# Notebook: a minibinder for a phosphoribosyl-ATP pyrophosphohydrolase

The target was phosphoribosyl-ATP pyrophosphohydrolase, an enzyme of histidine biosynthesis. The chemical problem was a mixed surface. Greasy and aromatic target residues (Leu65, Ala66, Phe75, Ile79, Tyr83) lie among acidic ones (Asp72, Asp74, Asp77, Asp87), with polar Ser69, Ser76 and Asn80 in between. A binder therefore has to bury some side chains while matching charge and hydrogen bonds close by.

Target sequence: MSDLPKLVRNKIPEIIAESNRGCSYRIASREEMRLLLFNKLKEESEEFLEKPCVEEAADIYEVFLAILSHWDIDFSDVINHSYYKRDERGGFSNGVILESVD

The starting design was a 75-residue minibinder that meets this surface with its first helix, the loop after it and its second helix.

Starting binder sequence: DEERRRREERFETLVFGVAAQVYYIAENGGGSREFLEALKRKVEEMMEEVRREGFSHAFYRLLEELLRIVNRLLQ

Structure prediction before any mutation:
Amino acid sequence: MSDLPKLVRNKIPEIIAESNRGCSYRIASREEMRLLLFNKLKEESEEFLEKPCVEEAADIYEVFLAILSHWDIDFSDVINHSYYKRDERGGFSNGVILESVD
Amino acid sequence: DEERRRREERFETLVFGVAAQVYYIAENGGGSREFLEALKRKVEEMMEEVRREGFSHAFYRLLEELLRIVNRLLQ
Repeated sequence: MSDLPKLVRNKIPEIIAESNRGCSYRIASREEMRLLLFNKLKEESEEFLEKPCVEEAADIYEVFLAILSHWDIDFSDVINHSYYKRDERGGFSNGVILESVD
Repeated sequence: DEERRRREERFETLVFGVAAQVYYIAENGGGSREFLEALKRKVEEMMEEVRREGFSHAFYRLLEELLRIVNRLLQ
């Protein structure tokens, strides 16, 4: 746990206490959560790029769910809109790099 | 037909998305009351869609469970 203070998973203080370590923590306000979740998403994305694996992908997914819950975004609407965009514009799988537009 | 099967496959993904979100909120909190009420209506609409479109009854049973969870969250 470096770079404190930071947003951590809900059970981290309990885990630290079980290790006979002390910690102090507080609960973020709803407004604080905006920046905290944004920064956490960036952090987890960077960790995945350094070491692509199931564990790091799961961390991104957990942060994504927290974001949806925080902003009251319906996940099924996200999925449906993703299908719409894919039908209209395709996905990212073909490696198209746009280099210039006139 | 092929179009109906494509719709059912996409519907399945939407149902799993709602399930993941409902279970997440049940375990972690989140979502305003207004959002939870909207989510309840979404689940009810999906249950009606299963019946109307003739999709698998397994979706209906899952949606019933999700409805019970959302109702508990609204108490």

Every structure and every outcome below was computed, and no experiment has yet checked any of them. Each variant was compared with the best design so far, which at first was the starting design.

## 1. Thr13→Ile + Gly17→Ala

With these two mutations on helix 1, the variant was predicted to bind about as well as the starting design, which was kept. Thr13 had rested against the target's Ile79 and Tyr83 and hydrogen-bonded to Tyr83; Ile13 only grazed both. Ala17 gained contact with Phe75 and Ser76, where Gly17 had made little. Arg10 also lost its salt bridge with Asp87. The gains and losses may roughly have cancelled.

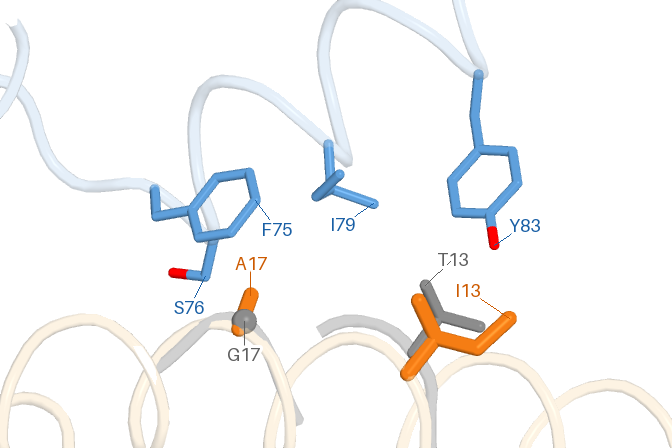
Close-up of Gly17→Ala and Thr13→Ile near target residues Phe75, Ser76, Ile79 and Tyr83, with the old side chains gray, the new ones orange and the target blue. Dashes in these pictures mark polar contacts in a single prediction; the text follows the consensus of the predictions, so the two can differ.

## 2. Leu14→Phe + Leu39→Phe

This variant put Phe at one position on each of the first two helices. The modelled interaction became far weaker, and neither mutation was kept. Leu14 had nestled against Ser76, Ile79 and Asn80, while Leu39 had only light contact with Asp74. The variant could not be placed reliably on the target, so its new contacts are unknown. Phe may be too bulky for the space that Leu14 filled.

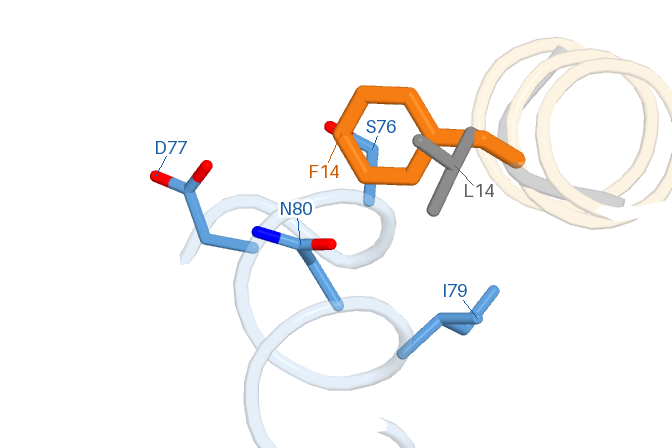
Close-up of Leu14→Phe, laid onto the earlier design's pose, with target residues Ser76, Asp77, Ile79 and Asn80.

## 3. Arg6→Lys + Gln21→Asn + Gly31→Ala

Two helix 1 mutations were joined here by one in the loop, and the variant was predicted to bind far worse than the starting design, which stayed. Arg6 had formed a salt bridge with Asp87. The Gln21 side chain had hydrogen-bonded to the backbone of Ile73 and Phe75, and Gly31 had shared a backbone-to-backbone hydrogen bond with Ser69. No trustworthy placement came out of the model. Asn is shorter than Gln and may fall short of that backbone, but the three effects cannot be separated.

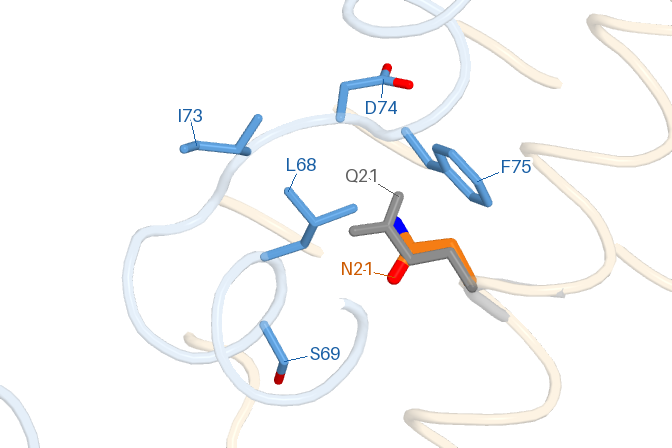
Close-up of Gln21→Asn, laid onto the earlier design's pose, with target residues Leu68, Ser69, Ile73, Asp74 and Phe75.

## 4. Gln21→Met + Asn28→His + Leu39→Met

The mutations fell in the middle of helix 1, at its end and on helix 2. Together they were predicted to impair binding severely, and the starting design was kept. Gln21 had held the backbone of Ile73 and Phe75, and Asn28 had hydrogen-bonded to the target's Asn10. The new arrangement was too uncertain to read. Met is about as long as Gln but cannot replace its amide hydrogen bonds, which may be part of the cost.

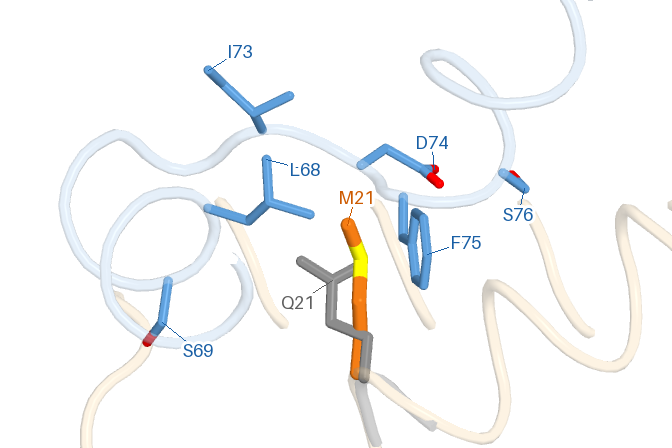
Close-up of Gln21→Met, laid onto the earlier design's pose, with target residues Leu68, Ser69, Ile73, Asp74, Phe75 and Ser76.

## 5. Tyr24→Met + Gly29→His + Gly30→Tyr

One mutation near the end of helix 1 was combined with two in the loop. The result was a far weaker modelled interaction, and nothing was carried forward. Tyr24 had lain against Leu65, Ala66 and Ser69, the backbone of Gly29 had hydrogen-bonded to Ser69, and Gly30 had sat close by with little contact. The variant had no dependable pose. Met lacks the aromatic ring of Tyr, and the larger loop side chains may also have crowded the site.

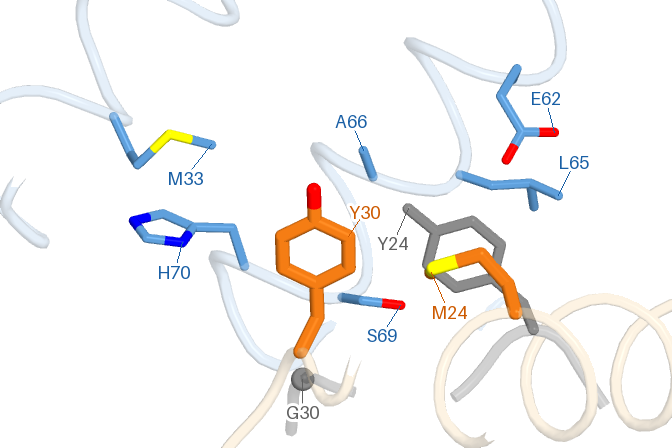
Close-up of Tyr24→Met and Gly30→Tyr, with target residues Met33, Glu62, Leu65, Ala66, Ser69 and His70.

## 6. Leu14→Gln + Ala20→Ile + Ser32→Lys

Two helix 1 positions and one loop position changed, and the variant was predicted to bind far worse, leaving the starting design in place. Leu14 had covered Ser76, Ile79 and Asn80; Ala20 had touched Phe75; Ser32 had hydrogen-bonded to Asp72 through both backbone and side chain. None of the replacements could be located with certainty. A polar Gln in place of greasy Leu14 is one plausible cause among three.

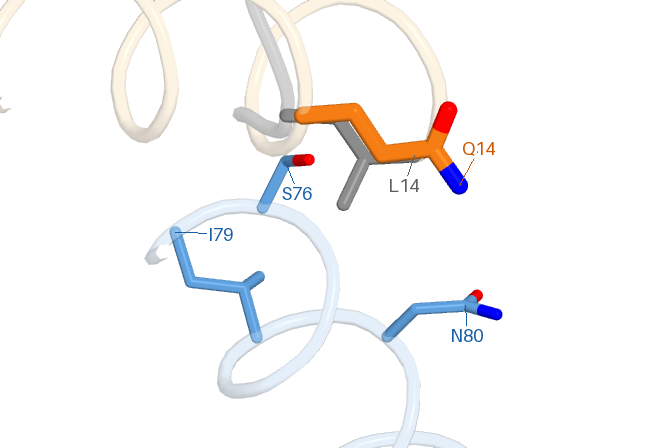
Close-up of Leu14→Gln, laid onto the earlier design's pose, with target residues Ser76, Ile79 and Asn80.

## 7. Leu14→Pro + Tyr24→Arg + Phe35→Lys

These mutations replaced three greasy contact residues, two on helix 1 and one on helix 2. Predicted binding fell sharply, and the starting design remained the best. Besides the contacts of Leu14 and Tyr24, the variant gave up those of Phe35 with Asp72, Ile73 and Asp74. It had no clear pose. Pro tends to break helices, and the other two changes swapped aromatic rings for charge, so any of the three could have contributed.

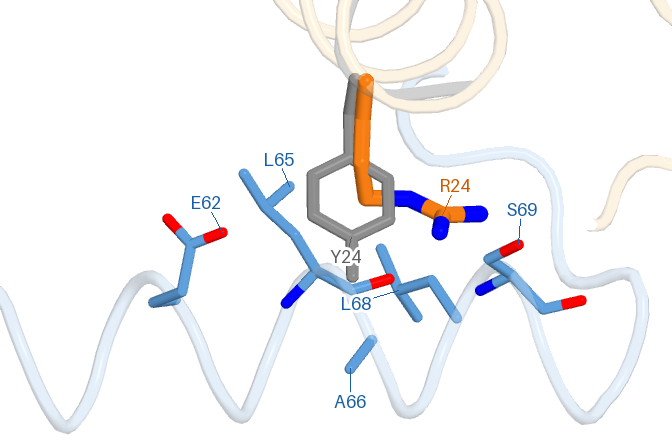
Close-up of Tyr24→Arg, laid onto the earlier design's pose, with target residues Glu62, Leu65, Ala66, Leu68 and Ser69.

## 8. Arg6→Gln + Asn28→Phe + Phe35→Leu

Both ends of helix 1 and the start of helix 2 were altered, and the modelled interaction got much weaker; the starting design was kept. Arg6 had paired with Asp87, Asn28 had hydrogen-bonded to Asn10, and Phe35 had covered Asp72, Ile73 and Asp74. The computed placement was unreliable. Gln carries no charge to pair with Asp87, and Leu lacks the flat ring of Phe; either loss may matter.

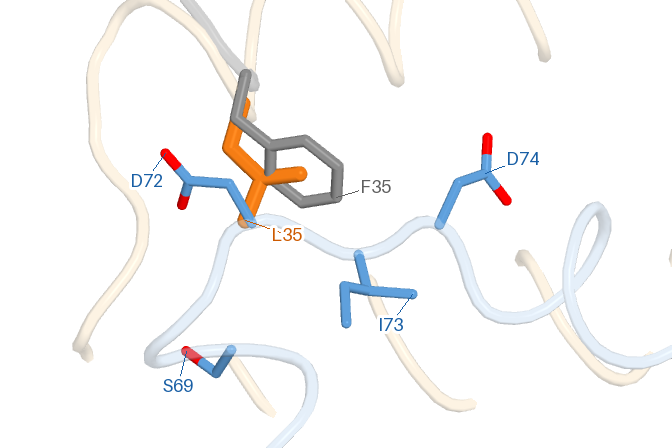
Close-up of Phe35→Leu, laid onto the earlier design's pose, with target residues Ser69, Asp72, Ile73 and Asp74.

## 9. Thr13→Ala + Gly17→Ala

This helix 1 pair was predicted to improve binding, and both mutations were carried forward. Ala13 kept contact with Tyr83 but gave up Thr13's hydrogen bond to it and its contact with Ile79. Ala17 settled against Phe75 and Ser76. Since Ile13 beside the same Ala17 had only matched the starting design, the comparison favors Ala over Ile at position 13, perhaps because it is smaller. The share due to Ala17 remains unknown.

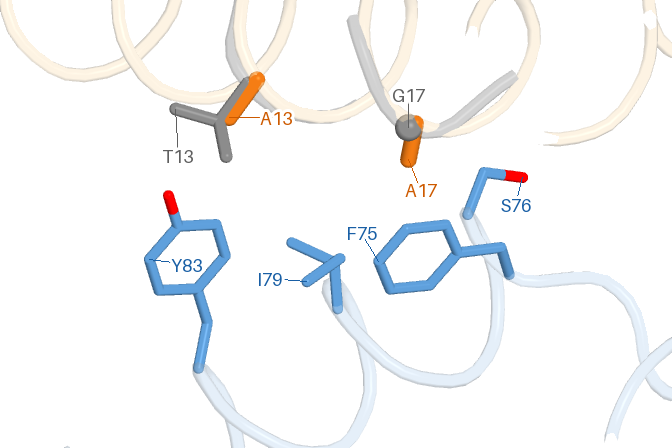
Close-up of Thr13→Ala and Gly17→Ala, with target residues Phe75, Ser76, Ile79 and Tyr83.

## 10. Phe11→Leu + Leu14→Arg

With both mutations on helix 1, the variant was predicted to bind far worse than the best design so far, which was unchanged. Residue 11 had no lasting contact with the target before or after. Arg14 still lay against Ile79 and Asn80 but lost Ser76, and Lys42 on helix 2 lost its salt bridge with Asp74. A charged side chain probably suits this partly greasy spot less well than Leu.

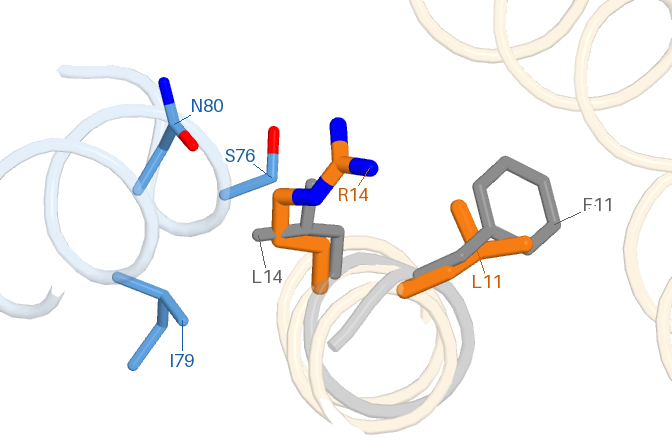
Close-up of Leu14→Arg and Phe11→Leu, with target residues Ser76, Ile79 and Asn80.

## 11. Arg10→Tyr + Gln21→Lys + Tyr24→Val

Three contact positions along helix 1 changed at once, and binding was predicted to be greatly impaired; none of the mutations was kept. Arg10 had leaned on Tyr83 and paired with Asp87, despite having the target's Arg86 nearby. Gln21 had gripped the backbone of Ile73 and Phe75, and Tyr24 had covered Leu65, Ala66 and Ser69. No firm pose emerged. Tyr10 gives up the positive charge facing Asp87, and Val24 gives up an aromatic ring.

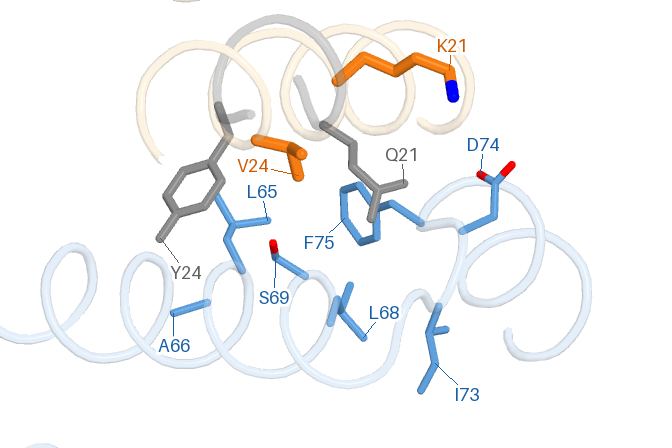
Close-up of Gln21→Lys and Tyr24→Val, with target residues Leu65, Ala66, Leu68, Ser69, Ile73, Asp74 and Phe75.

## 12. Phe16→Asn + Ala20→Thr + Met46→Phe

Two mutations on helix 1 and one on helix 2 gave a stronger modelled interaction, and all three were carried forward. Residue 16 had no lasting target contact in either form. Ala20 had only brushed Tyr61 and Phe75, whereas Thr20 lay against Leu65 and Phe75. Phe46 made fuller contact with Ser76 than Met46 had. The larger Thr and the aromatic Phe may fill space better, though the trial does not show which mutation helped.

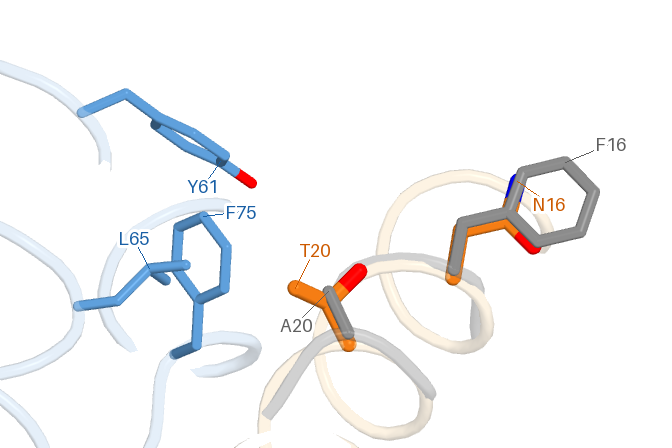
Close-up of Ala20→Thr and Phe16→Asn, with target residues Tyr61, Leu65 and Phe75.

## 13. Val18→Leu + Val43→Ala

One residue on each of the first two helices changed, and the variant was predicted to bind better, so both mutations joined the best design so far. The contacts do not explain why. Residue 18 touched Ser76 only lightly before and after, and residue 43 had no lasting contact with the target in either form.

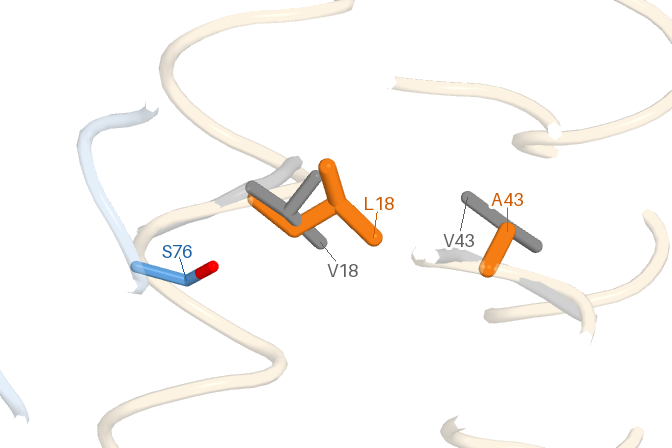
Close-up of Val18→Leu and Val43→Ala, with target residue Ser76.

## 14. Arg10→His + Phe35→Tyr

This variant altered helix 1 and the start of helix 2, and its modelled interaction was far weaker; the best design so far stood. Arg10 had paired with Asp87 and rested on Tyr83, while Phe35 had covered Asp72, Ile73 and Asp74. The new pose could not be trusted. His is shorter than Arg and often uncharged, so it may serve Asp87 poorly. Tyr35 keeps the ring but adds a polar hydroxyl, and its own effect is unresolved.

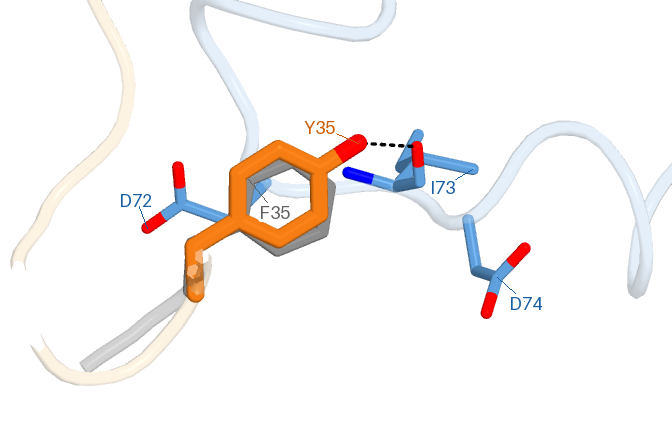
Close-up of Phe35→Tyr, with target residues Asp72, Ile73 and Asp74.

## 15. Leu18→Arg + Leu39→Asp

A positive charge went onto helix 1 and a negative one onto helix 2. The variant was predicted to bind worse, and neither mutation was kept. Arg18 gained a salt bridge with Asp74 and closer contact with Ser76. Asp39, however, placed a negative charge near that same Asp74, which Leu39 had touched only lightly. Repulsion there may have outweighed the new salt bridge.

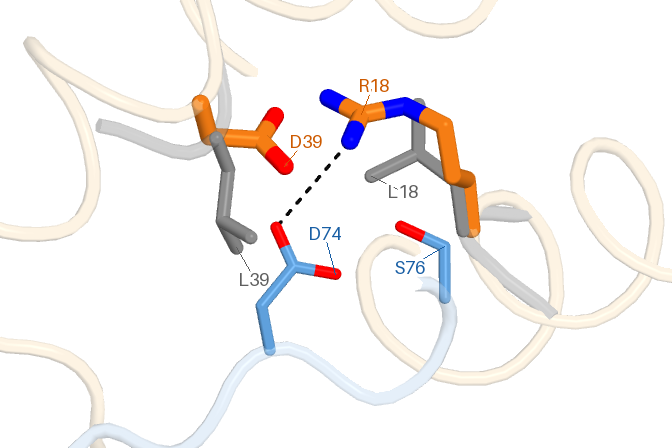
Close-up of Leu18→Arg and Leu39→Asp, with target residues Asp74 and Ser76.

## 16. Ala17→Phe + Thr20→Met

Both mutations enlarged helix 1 side chains, and predicted binding became far worse; Ala17 and Thr20 were retained. Ala17 had sat against Phe75 and Ser76, and Thr20 against Leu65 and Phe75. The variant's placement was too doubtful to show new contacts. Crowding near Phe75 is a reasonable guess, but the two mutations were not separated.

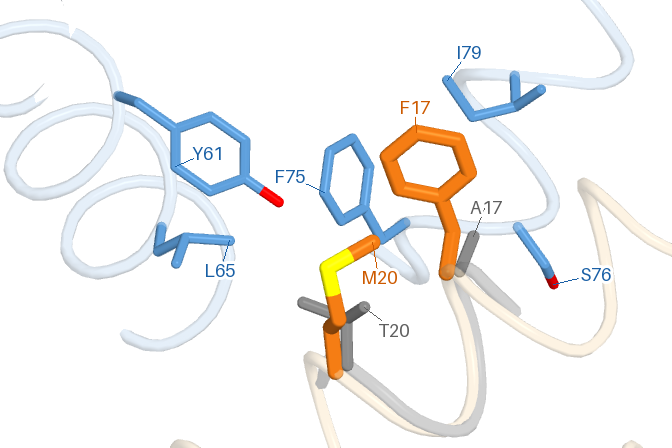
Close-up of Ala17→Phe and Thr20→Met, with target residues Tyr61, Leu65, Phe75, Ser76 and Ile79.

## 17. Arg10→Phe + Ile25→Arg + Lys42→Arg

Two helix 1 mutations and one on helix 2 were together predicted to impair binding, and the best design so far was kept. Arg25 gained a salt bridge with Asp72 and a side-chain hydrogen bond to the backbone of Ser69. Arg42 paired with Asp74 as well as Asp77 and hydrogen-bonded to Ser76. But Phe10 kept only the Tyr83 contact, Ala13 lost its own contact with Tyr83, and Gln21 lost its hold on Phe75. Losing the charge opposite Asp87 may have cost more than the new polar contacts returned.

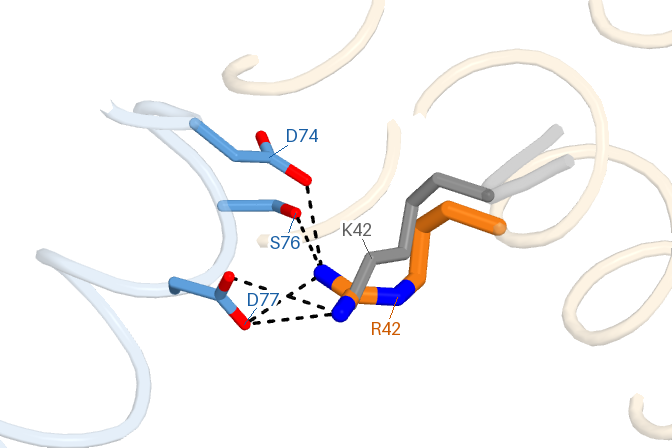
Close-up of Lys42→Arg, with target residues Asp74, Ser76 and Asp77.

## 18. Leu14→Asn + Phe35→Trp + Phe46→Trp

One helix 1 position and two on helix 2 changed, and the variant was predicted to bind far worse; nothing was carried forward. Leu14 had covered Ser76, Ile79 and Asn80, Phe35 had covered Asp72, Ile73 and Asp74, and Phe46 had lain against Ser76. No secure pose was found. Asn is smaller and more polar than Leu, while Trp is larger than Phe, so poor fit is likely but cannot be assigned to one position.

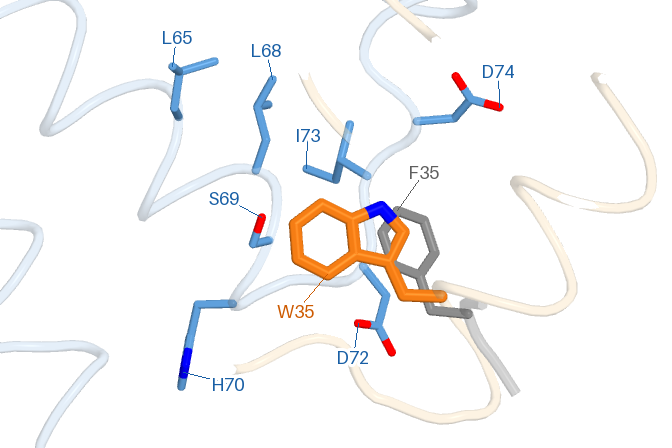
Close-up of Phe35→Trp, laid onto the earlier design's pose, with target residues Leu65, Leu68, Ser69, His70, Asp72, Ile73 and Asp74.

## 19. Leu14→Phe + Tyr24→Val

With both mutations on helix 1, the modelled interaction became far weaker, and the best design so far kept Leu14 and Tyr24. Those residues had covered Ser76, Ile79 and Asn80, and Leu65, Ala66 and Ser69, respectively. The variant again lacked a reliable placement. Phe is bulkier than Leu, and Val is smaller than Tyr and has no ring; either mismatch could be responsible.

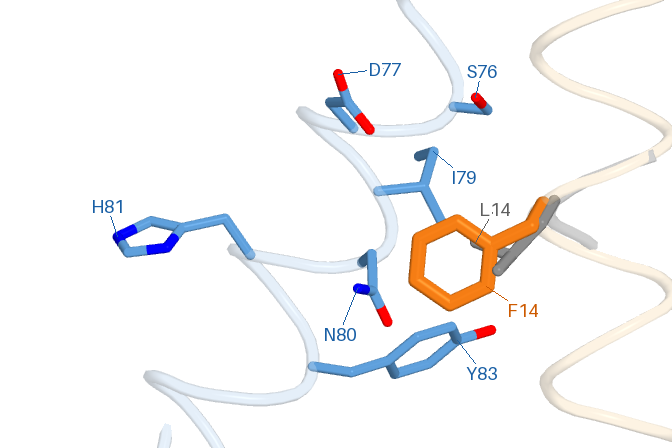
Close-up of Leu14→Phe, laid onto the earlier design's pose, with target residues Ser76, Asp77, Ile79, Asn80, His81 and Tyr83.

## The final design

The overall best was the variant from trial 13. It carries Thr13→Ala, Phe16→Asn, Gly17→Ala, Val18→Leu, Ala20→Thr, Val43→Ala and Met46→Phe, and is predicted to bind far better than the starting design.

Final binder sequence: DEERRRREERFEALVNALATQVYYIAENGGGSREFLEALKRKAEEFMEEVRREGFSHAFYRLLEELLRIVNRLLQ

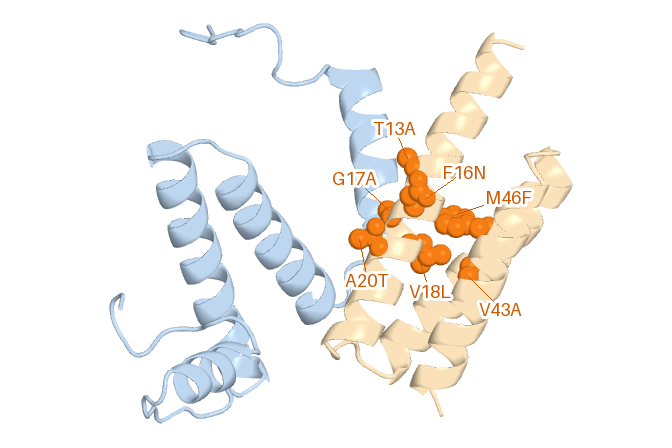
The whole final complex, with the target pale blue, the binder pale orange and the side chains that differ from the start shown as orange spheres.

## What this target wants from a binder

The predictions favor a greasy, well-fitted core along helix 1. Leu14 sits against Ser76, Ile79 and Asn80, and every variant that replaced it, whether with a bulkier, polar or charged residue or with Pro, was predicted to bind far worse. Tyr24 covers Leu65, Ala66 and Ser69, and Met, Arg and Val all appeared in variants that fared equally badly. On helix 2, Phe35 covers Asp72, Ile73 and Asp74; even Tyr and Trp came with large losses, so an aromatic ring alone may not be enough. All these changes had company, so the lessons are strong hints rather than proof.

Around that core, small side chains are favored where helix 1 runs close to the target: Ala13 by Tyr83, Ala17 by Phe75 and Ser76, and Thr20 by Leu65 and Phe75. Phe46 on helix 2 appears to suit Ser76.

The polar contacts need matching partners. Arg6 and Arg10 face Asp87, Lys42 faces Asp77, and Ser32 hydrogen-bonds to Asp72. Gln21 reaches the backbone of Ile73 and Phe75, a role in which Asn, Met and Lys found no support. What to avoid, on these predictions, is bulk at positions 14, 17 and 20, loss of positive charge at position 10, and negative charge near Asp74. New salt bridges did not rescue variants that carried other unfavorable changes.